# An antibody interface with the Cro protein of Ruthgordonvirinae

A protein surface that mixes hydrophobic and charged side chains poses a double problem: a binder must cover the nonpolar patches closely while compensating polar groups for the water they lose. The site examined here, spread over helices and loops of the Cro protein from Ruthgordonvirinae, was such a surface. All structures and binding effects were computational predictions, with no experimental measurement behind them.

The target sequence, possibly a single domain, was: MQHGKPAILRVNQDAVRQGMKRKRIPNFDVLAERLSVSRATIYRTVTGSDTPNPAVLAGLHLWLGIPWTRLLVAEDPNVDTASERLAS

The starting antibody Fv was: VH: QVQLVQSGGEVKKPGASVKVSCKASGYTFTDYLISWVRQAPGQGLEWMGWITSGDIDTNYEQKFQGRVTMTTDTSTGTAYMELRSLTSDDTAVYYCARIPIFFFFGVFDDDITVWGQGTTVTVSS VL: DIQLTQSPDSLAVSLGERATINCKSSQSLLRRSSQKNYLAWYQQKPGQPPKLLIYWGSTRASGVPDRFSGSGSGTDFTLTISSLQAEDVAVYYCQQYVSKTFTFGGGTKVDIK

The predicted pose of the binder on its target:
Amino acid sequence: MQHGKPAILRVNQDAVRQGMKRKRIPNFDVLAERLSVSRATIYRTVTGSDTPNPAVLAGLHLWLGIPWTRLLVAEDPNVDTASERLAS
Amino acid sequence: QVQLVQSGGEVKKPGASVKVSCKASGYTFTDYLISWVRQAPGQGLEWMGWITSGDIDTNYEQKFQGRVTMTTDTSTGTAYMELRSLTSDDTAVYYCARIPIFFFFGVFDDDITVWGQGTTVTVSS
Amino acid sequence: DIQLTQSPDSLAVSLGERATINCKSSQSLLRRSSQKNYLAWYQQKPGQPPKLLIYWGSTRASGVPDRFSGSGSGTDFTLTISSLQAEDVAVYYCQQYVSKTFTFGGGTKVDIK
């Protein structure tokens, strides 16, 4: 029996970009200001460089109006999708 | 209209280093990758690596790993590529290109990829 | 490591005739999450930087004439110039961006016959 790794939470990048467009947010600097987090925290959450930051997720849902079911993506680490993530 | 302006051509001796700059006119670098590509005389395009604005992430082609350093200065909107331990095989035109990060993920953005004019680096004894 | 193989290496086509350039990838460029092929086509004239023609396999970049079209999916892609013009004499490159490295094809030189 193989012991797999737990599921990985990721962010739907298309949902984020569409939310930014709807709210007329032109870039991550402005988004970071609106969400009261650093630009680096936004970047790492959106690109998948780090585990999604809870404050970023909450802000994307609340202030960009992104439904949870659209925003959140579960990734199975036992299936290789690494080519779909921006590397660090 | 965004333009990328690169530093001028350079002549170097083997063993030296070169640092090429790439400045975006009138824009901050947020939400972009800066990709560096070179082209030896009469040869095809060779990708060297990319860096995200603010130096959050980098990815270097393996052949350059250890001799290339890419950085950004977000206060000036400038990207830099430094290549060390030059040989005659490094004689090429070096290009920078700015790629919107959401484009990389397959999300259409009104921003499109923009290229610098190129910087000729000649390495000769 | 994704390898892109272009064919032919060079091509001579009469003005107004069709030019066809092929690009084959060692791995699929179709990303299932987006349903897009992460392949671009570039045109490069001597002394100039490359110019983006096609992205996502088949989408023309802004300002690119409609005689340029991209087709294909997965591992096999084609750039077609439906009626070659004198200003289309250039080297054409395919490039993948599905992976963390941005591999280019070797290029195809297009000349007037």
């Amino acid at each position: 029996m193989q012991h797999g790794k737990p599921a990985i939470l990721r962010v739907n990048q298309d949902a984020v970009r569409q939310g930014m467009k709807r709210k007329r947010i032109p870039n991550f600097d402005v988004l970071a200001e609106r969400l009261s987090v650093s630009r680096a925290t936004i970047y790492r959450t959106v690109t998948g460089s780090d585990t999604p930051n809870p404050a970023v997720l909450a802000g994307l849902h609340l202030w960009l109006g992104i439904p949870w079911t659209r925003l959140l993506v579960a990734e199975d680490p036992n299936v290789d999708t690494a080519s779909e993530r921006l590397a660090s | 209209q965004v333009q990328l302006v690169q530093s001028g051509g350079e002549v170097k001796k083997p063993g030296a280093s070169v640092k090429v700059s790439c400045k975006a006119s009138g824009y901050t670098f947020t939400d972009y990758l800066i990709s560096w590509v070179r082209q030896a005389p009469g040869q095809g395009l060779e990708w060297m690596g990319w860096i995200t604005s603010g130096d959050i992430d980098t990815n270097y082609e393996q052949k350059f790993q250890g001799r290339v350093t890419m950085t950004t200065d977000t206060s000036t909107g400038t990207a830099y590529m430094e290549l060390r331990s030059l040989t005659s095989d490094d004689t090429a035109v070096y290009y920078c290109a700015r790629i919107p990060i959401f484009f990389f993920f397959g999300v259409f953005d009104d921003d499109i990829t923009v290229w610098g004019q190129g910087t000729t680096v000649t390495v000769s004894s | 490591d994704i390898q892109l193989t272009q064919s032919p290496d060079s091509l001579a086509v009469s003005l107004g005739e069709r030019a066809t350039i092929n690009c084959k990838s060692s791995q699929s460029l179709l990303r299932r999450s987006s349903q897009k092929n992460y392949l671009a086509w570039y045109q490069q004239k001597p002394g100039q930087p490359p110019k983006l023609l096609i992205y996502w396999g088949s989408t023309r970049a802004s300002g690119v004439p409609d005689r340029f079209s991209g087709s294909g999916s997965g591992t096999d892609f084609t750039l077609t110039i439906s009626s070659l013009q004198a200003e289309d004499v250039a080297v054409y490159y395919c490039q993948q961006y599905v992976s963390k490295t941005f591999t280019f094809g070797g290029g195809t030189k297009v000349d007037i016959k």

Binder residues are marked HC (heavy chain) or LC (light chain), and unmarked residues belong to the target. Numbering is sequential along each chain. A script chose the substitutions, applying each set to the best design so far.

## The heavy-chain loops and the helical face

The first design, HC Asp57Tyr/Phe102Ile, scored below the starting antibody. HC Asp57 had hydrogen-bonded to Tyr43 and Ser49, while HC Phe102 lay among Gln13, Arg17, Met20, Phe28 and Val46. The variant could not be placed reliably, but a bulky ring replacing the carboxylate and a smaller side chain in that largely nonpolar pocket were both plausible costs.

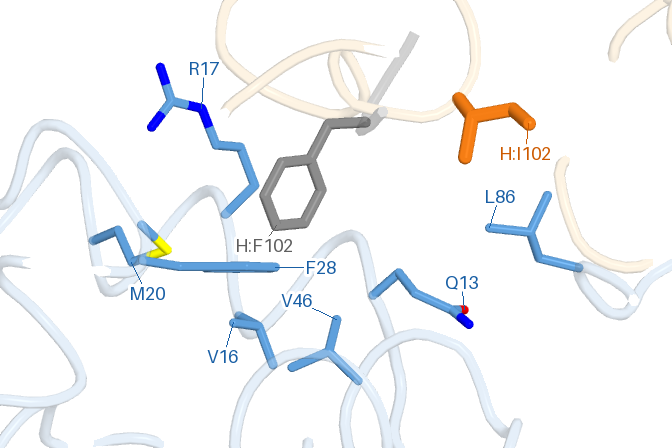
HC Phe102Ile is overlaid on the earlier pose near Met20, Phe28 and Val46, with the old side chain gray, the new one orange and target residues blue. The close-ups each come from a single predicted structure, whose polar contacts are dashed; only those that persist from model to model count as bonds in the text.

With HC Val107Ile/Phe108Val, computed binding went down. HC Val107 had rested against Gln13, Asp14 and Arg17, whereas HC Phe108 only grazed Lys21. No dependable pose emerged, leaving open whether the extra carbon crowded the helix or the missing ring had supported CDR-H3.

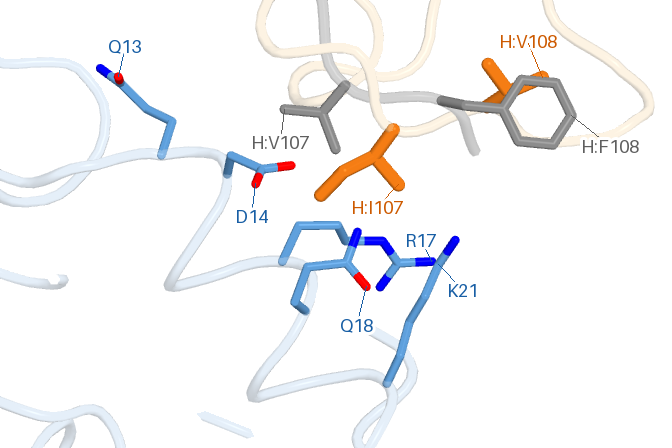
HC Val107Ile/Phe108Val is overlaid on the earlier pose beside Gln13, Asp14, Arg17 and Lys21.

HC Thr52Leu/Phe104Leu with LC Lys100Leu came out behind in the prediction, its placement uncertain. Of the replaced residues, only HC Thr52 had touched the target consistently, at Tyr43. Leucine may have been too large there.

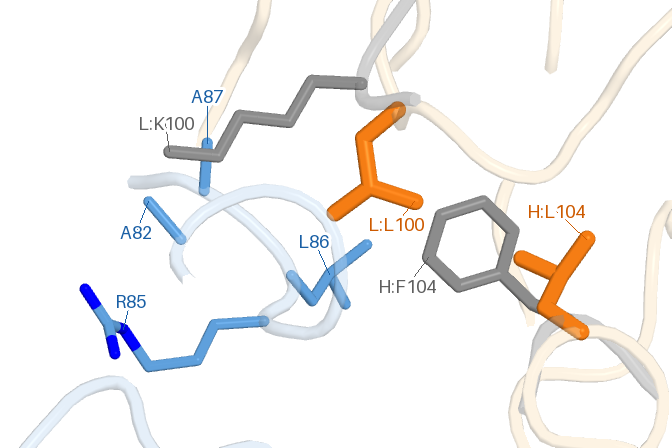
LC Lys100Leu and HC Phe104Leu are overlaid on the earlier pose near Ala82, Arg85 and Leu86.

HC Asp31Gln/Thr52Glu with LC Arg31Lys scored below the starting antibody and found no settled pose. HC Asp31 had lain against Asn27 and Phe28, hydrogen-bonding to the latter's backbone, while LC Arg31 merely brushed Ser83 and Glu84. Longer side chains could have disturbed both that bond and the fit of HC position 52 against Tyr43.

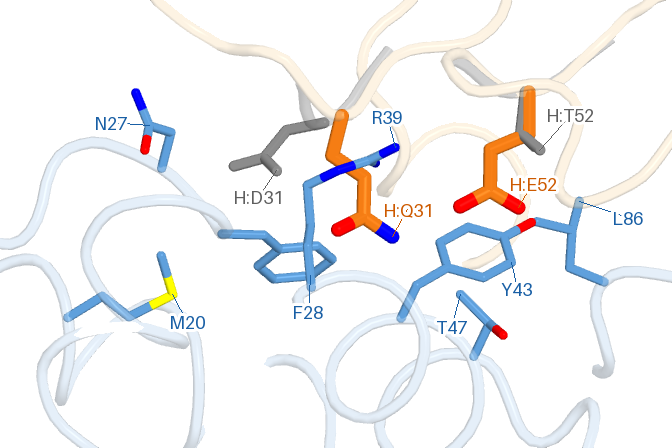
HC Asp31Gln/Thr52Glu is overlaid on the earlier pose near Asn27, Phe28, Arg39 and Tyr43.

Computed binding fell for HC Ile56Pro/Phe102Tyr/Phe104Tyr, and the complex was poorly defined. HC Ile56 had covered Ala40, Tyr43 and Arg44. Proline may have distorted CDR-H2, or the hydroxyl of HC Tyr102 may have lacked a partner in the pocket. None of these early substitutions was kept.

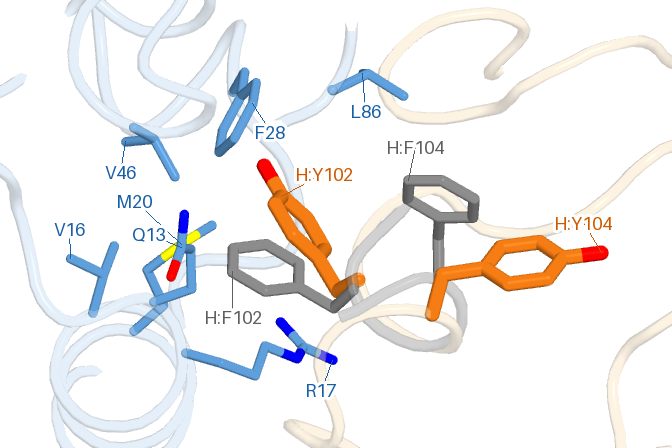
HC Phe102Tyr/Phe104Tyr is overlaid on the earlier pose near Val16, Met20, Phe28 and Val46.

## CDR-H1 and the light-chain loops

HC Phe29Asn with LC Lys100Arg scored above the starting antibody and became the best design so far. Neither original residue had engaged the target steadily. In a shifted pose, HC Asn29 met Pro26 and hydrogen-bonded to Asn27 through its own backbone, and LC Arg32 reached Val79, although LC Arg100 still had no lasting contact. The gain may therefore have come from reseating the loops as much as from the new side chains.

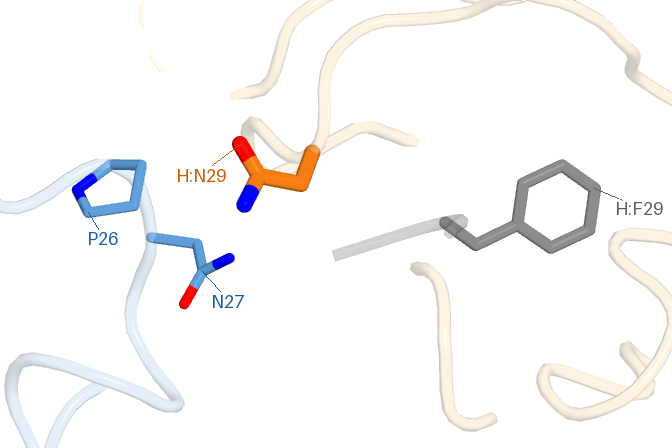
HC Phe29Asn is shown beside Pro26 and Asn27, with the old binder overlaid on the new pose.

HC Asp57Pro with LC Arg100Glu came out far behind the best design so far in the prediction, with no reliable pose. Proline could not have supplied the side-chain hydrogen bond from HC Asp57 to Tyr43. The light-chain charge reversal broke no steady contact, though it may have acted at a distance.

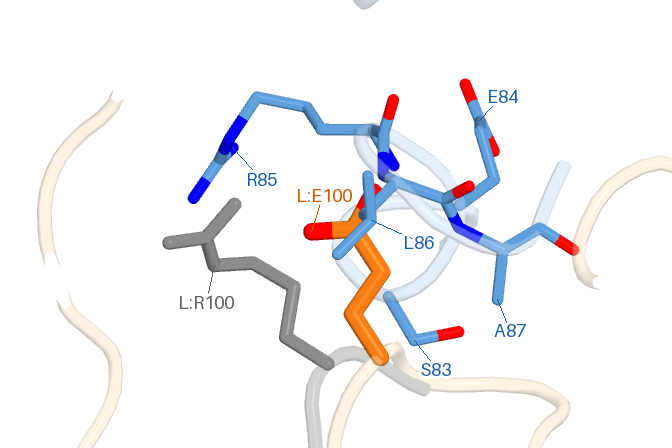
LC Arg100Glu is overlaid on the earlier pose near Glu84, Arg85 and Leu86.

LC Leu30Phe/Arg32Ser/Phe102Trp left computed binding about level and was not carried forward. The pose moved, and LC Ser32 traded the arginine's contact with Val79 for side-chain and backbone hydrogen bonds to Asp80. LC Phe30, unlike the leucine, skimmed Asp80, while LC position 102 stayed disengaged. LC Gln27 also reached Thr81, and LC Ser33 reached Glu75. The target's tail apparently allowed alternative arrangements of similar worth.

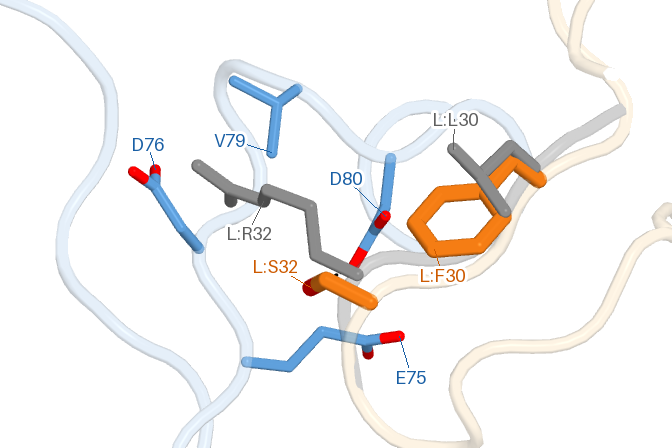
LC Arg32Ser/Leu30Phe is shown near Glu75, Val79 and Asp80, with the old binder overlaid on the new pose.

## CDR-H3 and the neighboring heavy-chain contacts

Computed binding dropped sharply with HC Phe102Val/Phe105Lys. The original rings had occupied the Met20 and Phe28 pocket and covered Gln13 and Thr47, respectively. The new pose was uncertain, but valine probably underfilled the pocket, and lysine would have put a charge where a ring had lain.

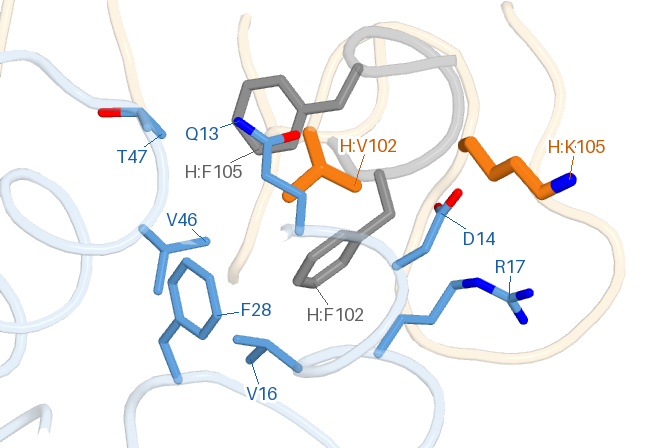
HC Phe102Val/Phe105Lys is shown with Gln13, Arg17, Phe28, Val46 and Thr47.

HC Thr30Leu/Asp57Trp scored far below the best design so far and could not be positioned with confidence. HC Thr30 had been only lightly in touch with Pro26 and Asn27. The likelier cost was exchanging the compact hydrogen-bond acceptor beside Tyr43 for a large indole.

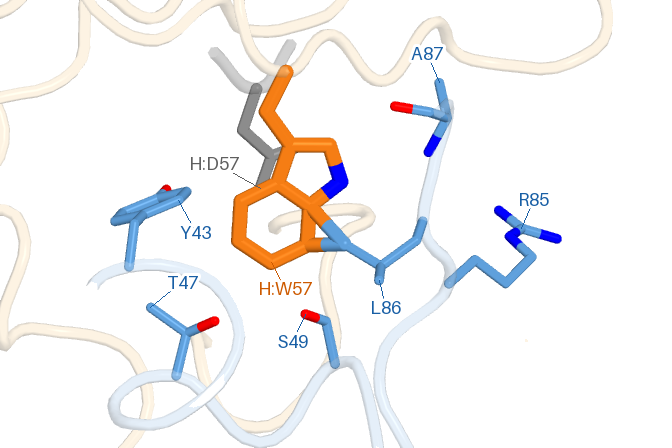
HC Asp57Trp is shown with Tyr43, Thr47 and Ser49.

HC Phe102Trp/Phe104Ile with LC Tyr38Lys came out ahead in the prediction and became the best design so far. HC Trp102 kept the phenylalanine's contacts and extended to Val16, consistent with a pocket that welcomed a broad aromatic ring. The other positions had no steady contact before or after, but indirect effects were possible, so the tryptophan could not be credited alone.

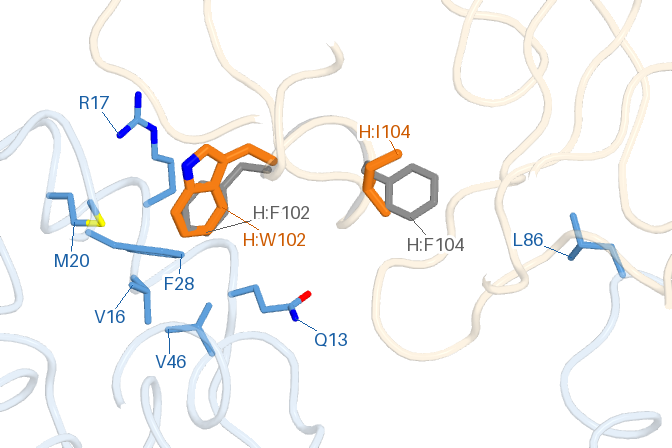
HC Phe102Trp/Phe104Ile is shown with Val16, Arg17, Met20, Phe28 and Val46.

For HC Asp109Ser/Asp110Leu with LC Ser28Lys, computed binding went down steeply and no convincing pose remained. HC Asp109 had formed salt bridges with Arg17 and Lys21, which neutral serine could not reproduce. The other replaced residues had no stable partners, although all three substitutions made the binder more positive, a possible liability near this basic patch.

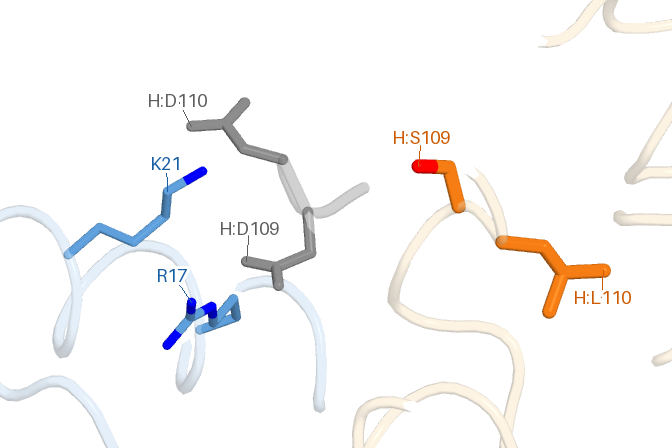
HC Asp109Ser/Asp110Leu is overlaid on the earlier pose beside Arg17 and Lys21.

HC Asp57Asn/Phe108Trp fell far behind in the prediction, its binding geometry unresolved. Asparagine preserved the size of HC Asp57 but not its charge, which might have weakened the hydrogen bond to Tyr43. Alternatively, tryptophan may have been too bulky where HC Phe108 had just skirted Arg17 and Lys21.

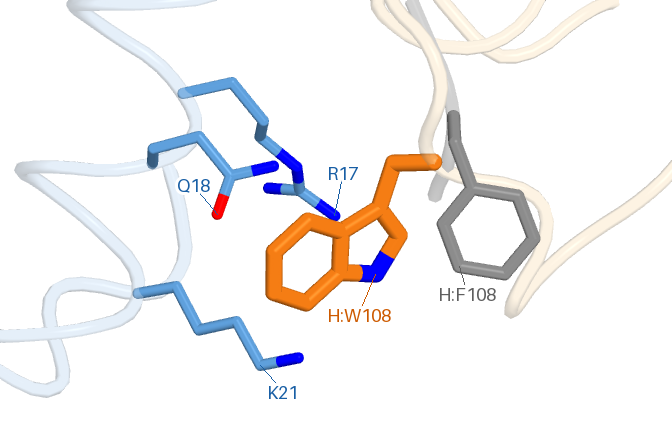
HC Phe108Trp is shown with Arg17, Gln18 and Lys21.

HC Asp31Pro/Phe105Gly/Asp109Glu scored far below the best design so far, without a trustworthy pose. Proline removed a carboxylate that had bonded to the Phe28 backbone and, by this stage, paired with Arg39. Glycine removed the ring over Gln13 and Thr47, and glutamate lengthened the acid facing Arg17 and Lys21. Any of these could have contributed.

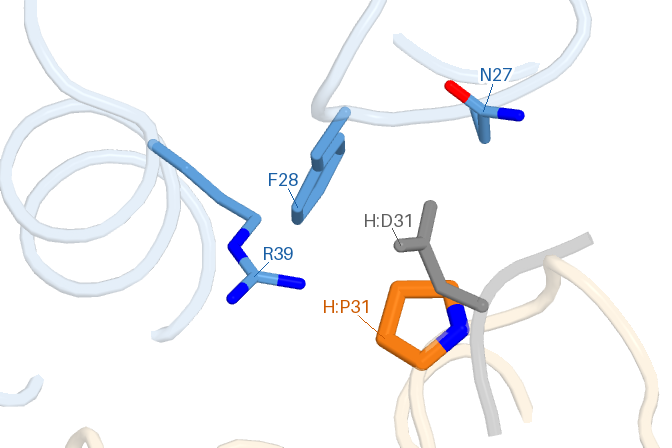
HC Asp31Pro is shown with Asn27, Phe28 and Arg39.

With HC Asp31Thr and LC Ser33Asn, computed binding went down. HC Thr31 still lay against Asn27 and Phe28 but lost the hydrogen bond to the Phe28 backbone and the salt bridge to Arg39. The bond from HC Asn29 to Asn27 and the contact of HC Trp102 with Val16 also disappeared. LC Asn33 reached Ser88 where the serine had no steady partner, but this apparently did not offset the lost polar anchoring.

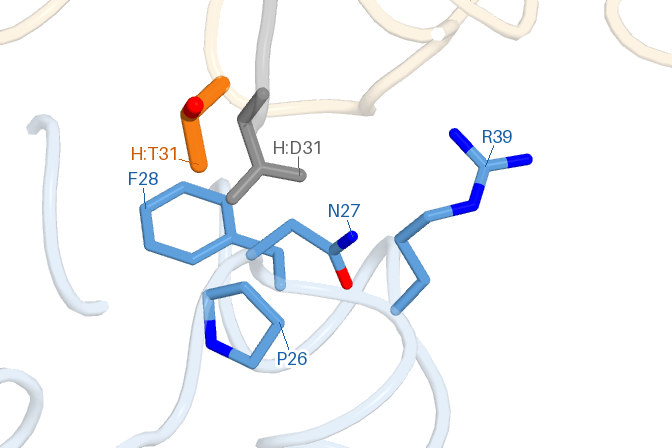
HC Asp31Thr is shown with Pro26, Asn27, Phe28 and Arg39.

## CDR-H2 and CDR-H3 along the target helices

HC Asp57Asn/Phe105Tyr with LC Ser33Arg came out far behind in the prediction and yielded no firm placement. LC Ser33 had lacked a steady contact, and the tyrosine added a hydroxyl to the ring over Gln13 and Thr47. A second large drop involving HC Asn57 strengthened the suspicion that Tyr43 favored a charged acceptor, without isolating the effect.

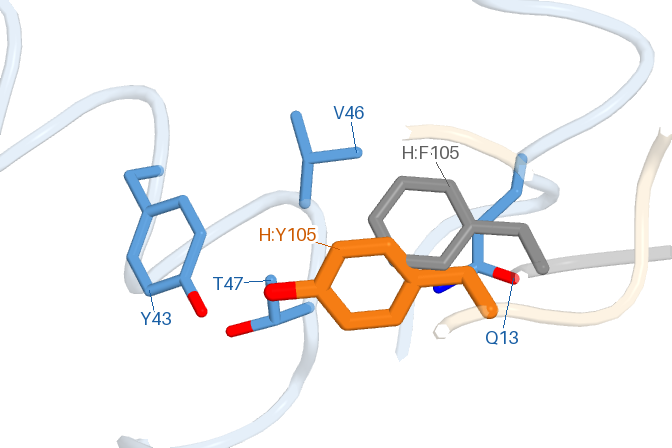
HC Phe105Tyr is overlaid on the earlier pose near Gln13, Tyr43, Val46 and Thr47.

Computed binding declined sharply for HC Ile56Val/Val107Trp. HC Val56 lost the isoleucine's hold on Arg39, Ala40 and Tyr43, while HC Trp107 kept Asp14 and Arg17 but exchanged Gln13 for Gln18. As the pose shifted, HC Ser53 lost its hydrogen bonds to Arg39, and HC Trp102 parted from Gln13. Added bulk on one loop and reduced reach on the other may have tilted the antibody off its seat.

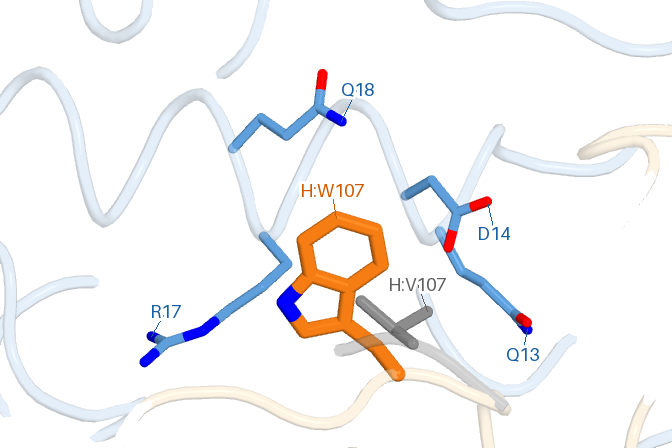
HC Val107Trp is shown with Gln13, Asp14, Arg17 and Gln18.

HC Ser53Asp/Trp102Phe scored above the best design so far and was retained. HC Asp53 preserved the backbone hydrogen bond to Arg39 and replaced the serine's side-chain bond with a salt bridge. The restored HC Phe102 gave up Val16 but kept the other pocket contacts, and LC Arg31 gained a hydrogen bond to Gln13 and a salt bridge to Glu84. The new charge pairs were a plausible source of the gain, and tryptophan was evidently not required.

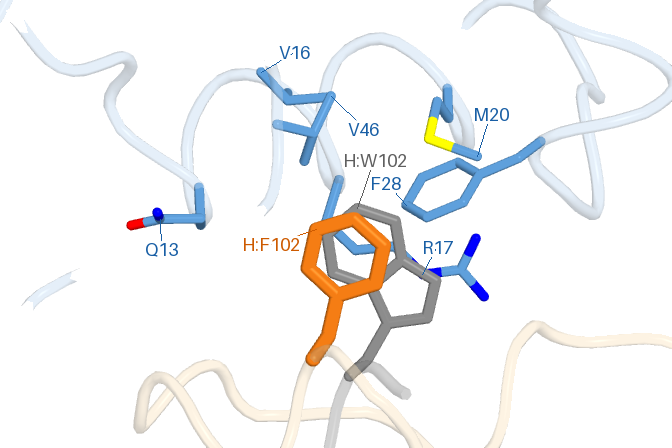
HC Trp102Phe is shown with Gln13, Val16, Arg17, Met20, Phe28 and Val46.

## The interface as a whole

This last design was the best overall, scoring far above the starting antibody with a confidently predicted interface. It carried HC Phe29Asn/Ser53Asp/Phe104Ile and LC Tyr38Lys/Lys100Arg.

Its sequence was: VH: QVQLVQSGGEVKKPGASVKVSCKASGYTNTDYLISWVRQAPGQGLEWMGWITDGDIDTNYEQKFQGRVTMTTDTSTGTAYMELRSLTSDDTAVYYCARIPIFFIFGVFDDDITVWGQGTTVTVSS VL: DIQLTQSPDSLAVSLGERATINCKSSQSLLRRSSQKNKLAWYQQKPGQPPKLLIYWGSTRASGVPDRFSGSGSGTDFTLTISSLQAEDVAVYYCQQYVSRTFTFGGGTKVDIK

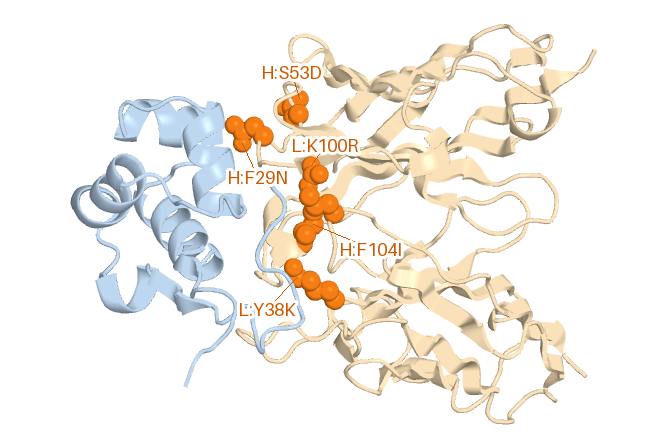
The final complex is shown with the target pale blue, the binder pale orange and side chains that differ from the start as orange spheres.

Because substitutions always came in groups, preferences at single positions remained inferences. The predictions favored phenylalanine or tryptophan at HC 102, in the pocket around Met20, Phe28 and Val46, flanked by HC Phe105 over Thr47 and a compact HC Val107 against Gln13, Asp14 and Arg17. Around Tyr43 they favored keeping the small HC Thr52 and the hydrophobic HC Ile56 and HC Ile101.

At the rim they favored aspartates: HC 31 for the Phe28 backbone, HC 53 for Arg39, HC 57 for Tyr43 and HC 109 for Arg17. HC Asn29 extended this edge to Pro26 and Asn27. Contacts with the target's tail appeared more adaptable, and in the final model LC Arg31 paired with Glu84, LC Lys38 bonded to the Ser83 backbone and LC Arg100 bonded to that of Leu86.

The changes to avoid, as far as the predictions showed, were aliphatic residues or tyrosine at HC 102, added bulk at HC 52 or HC 107, replacement of HC Ile56 or HC Phe105, and loss of the aspartates at HC 31, 57 and 109. Overall, the predictions favored a closely fitted aromatic center bordered by short acidic side chains, each facing a hydrogen-bond donor or positive charge on the target.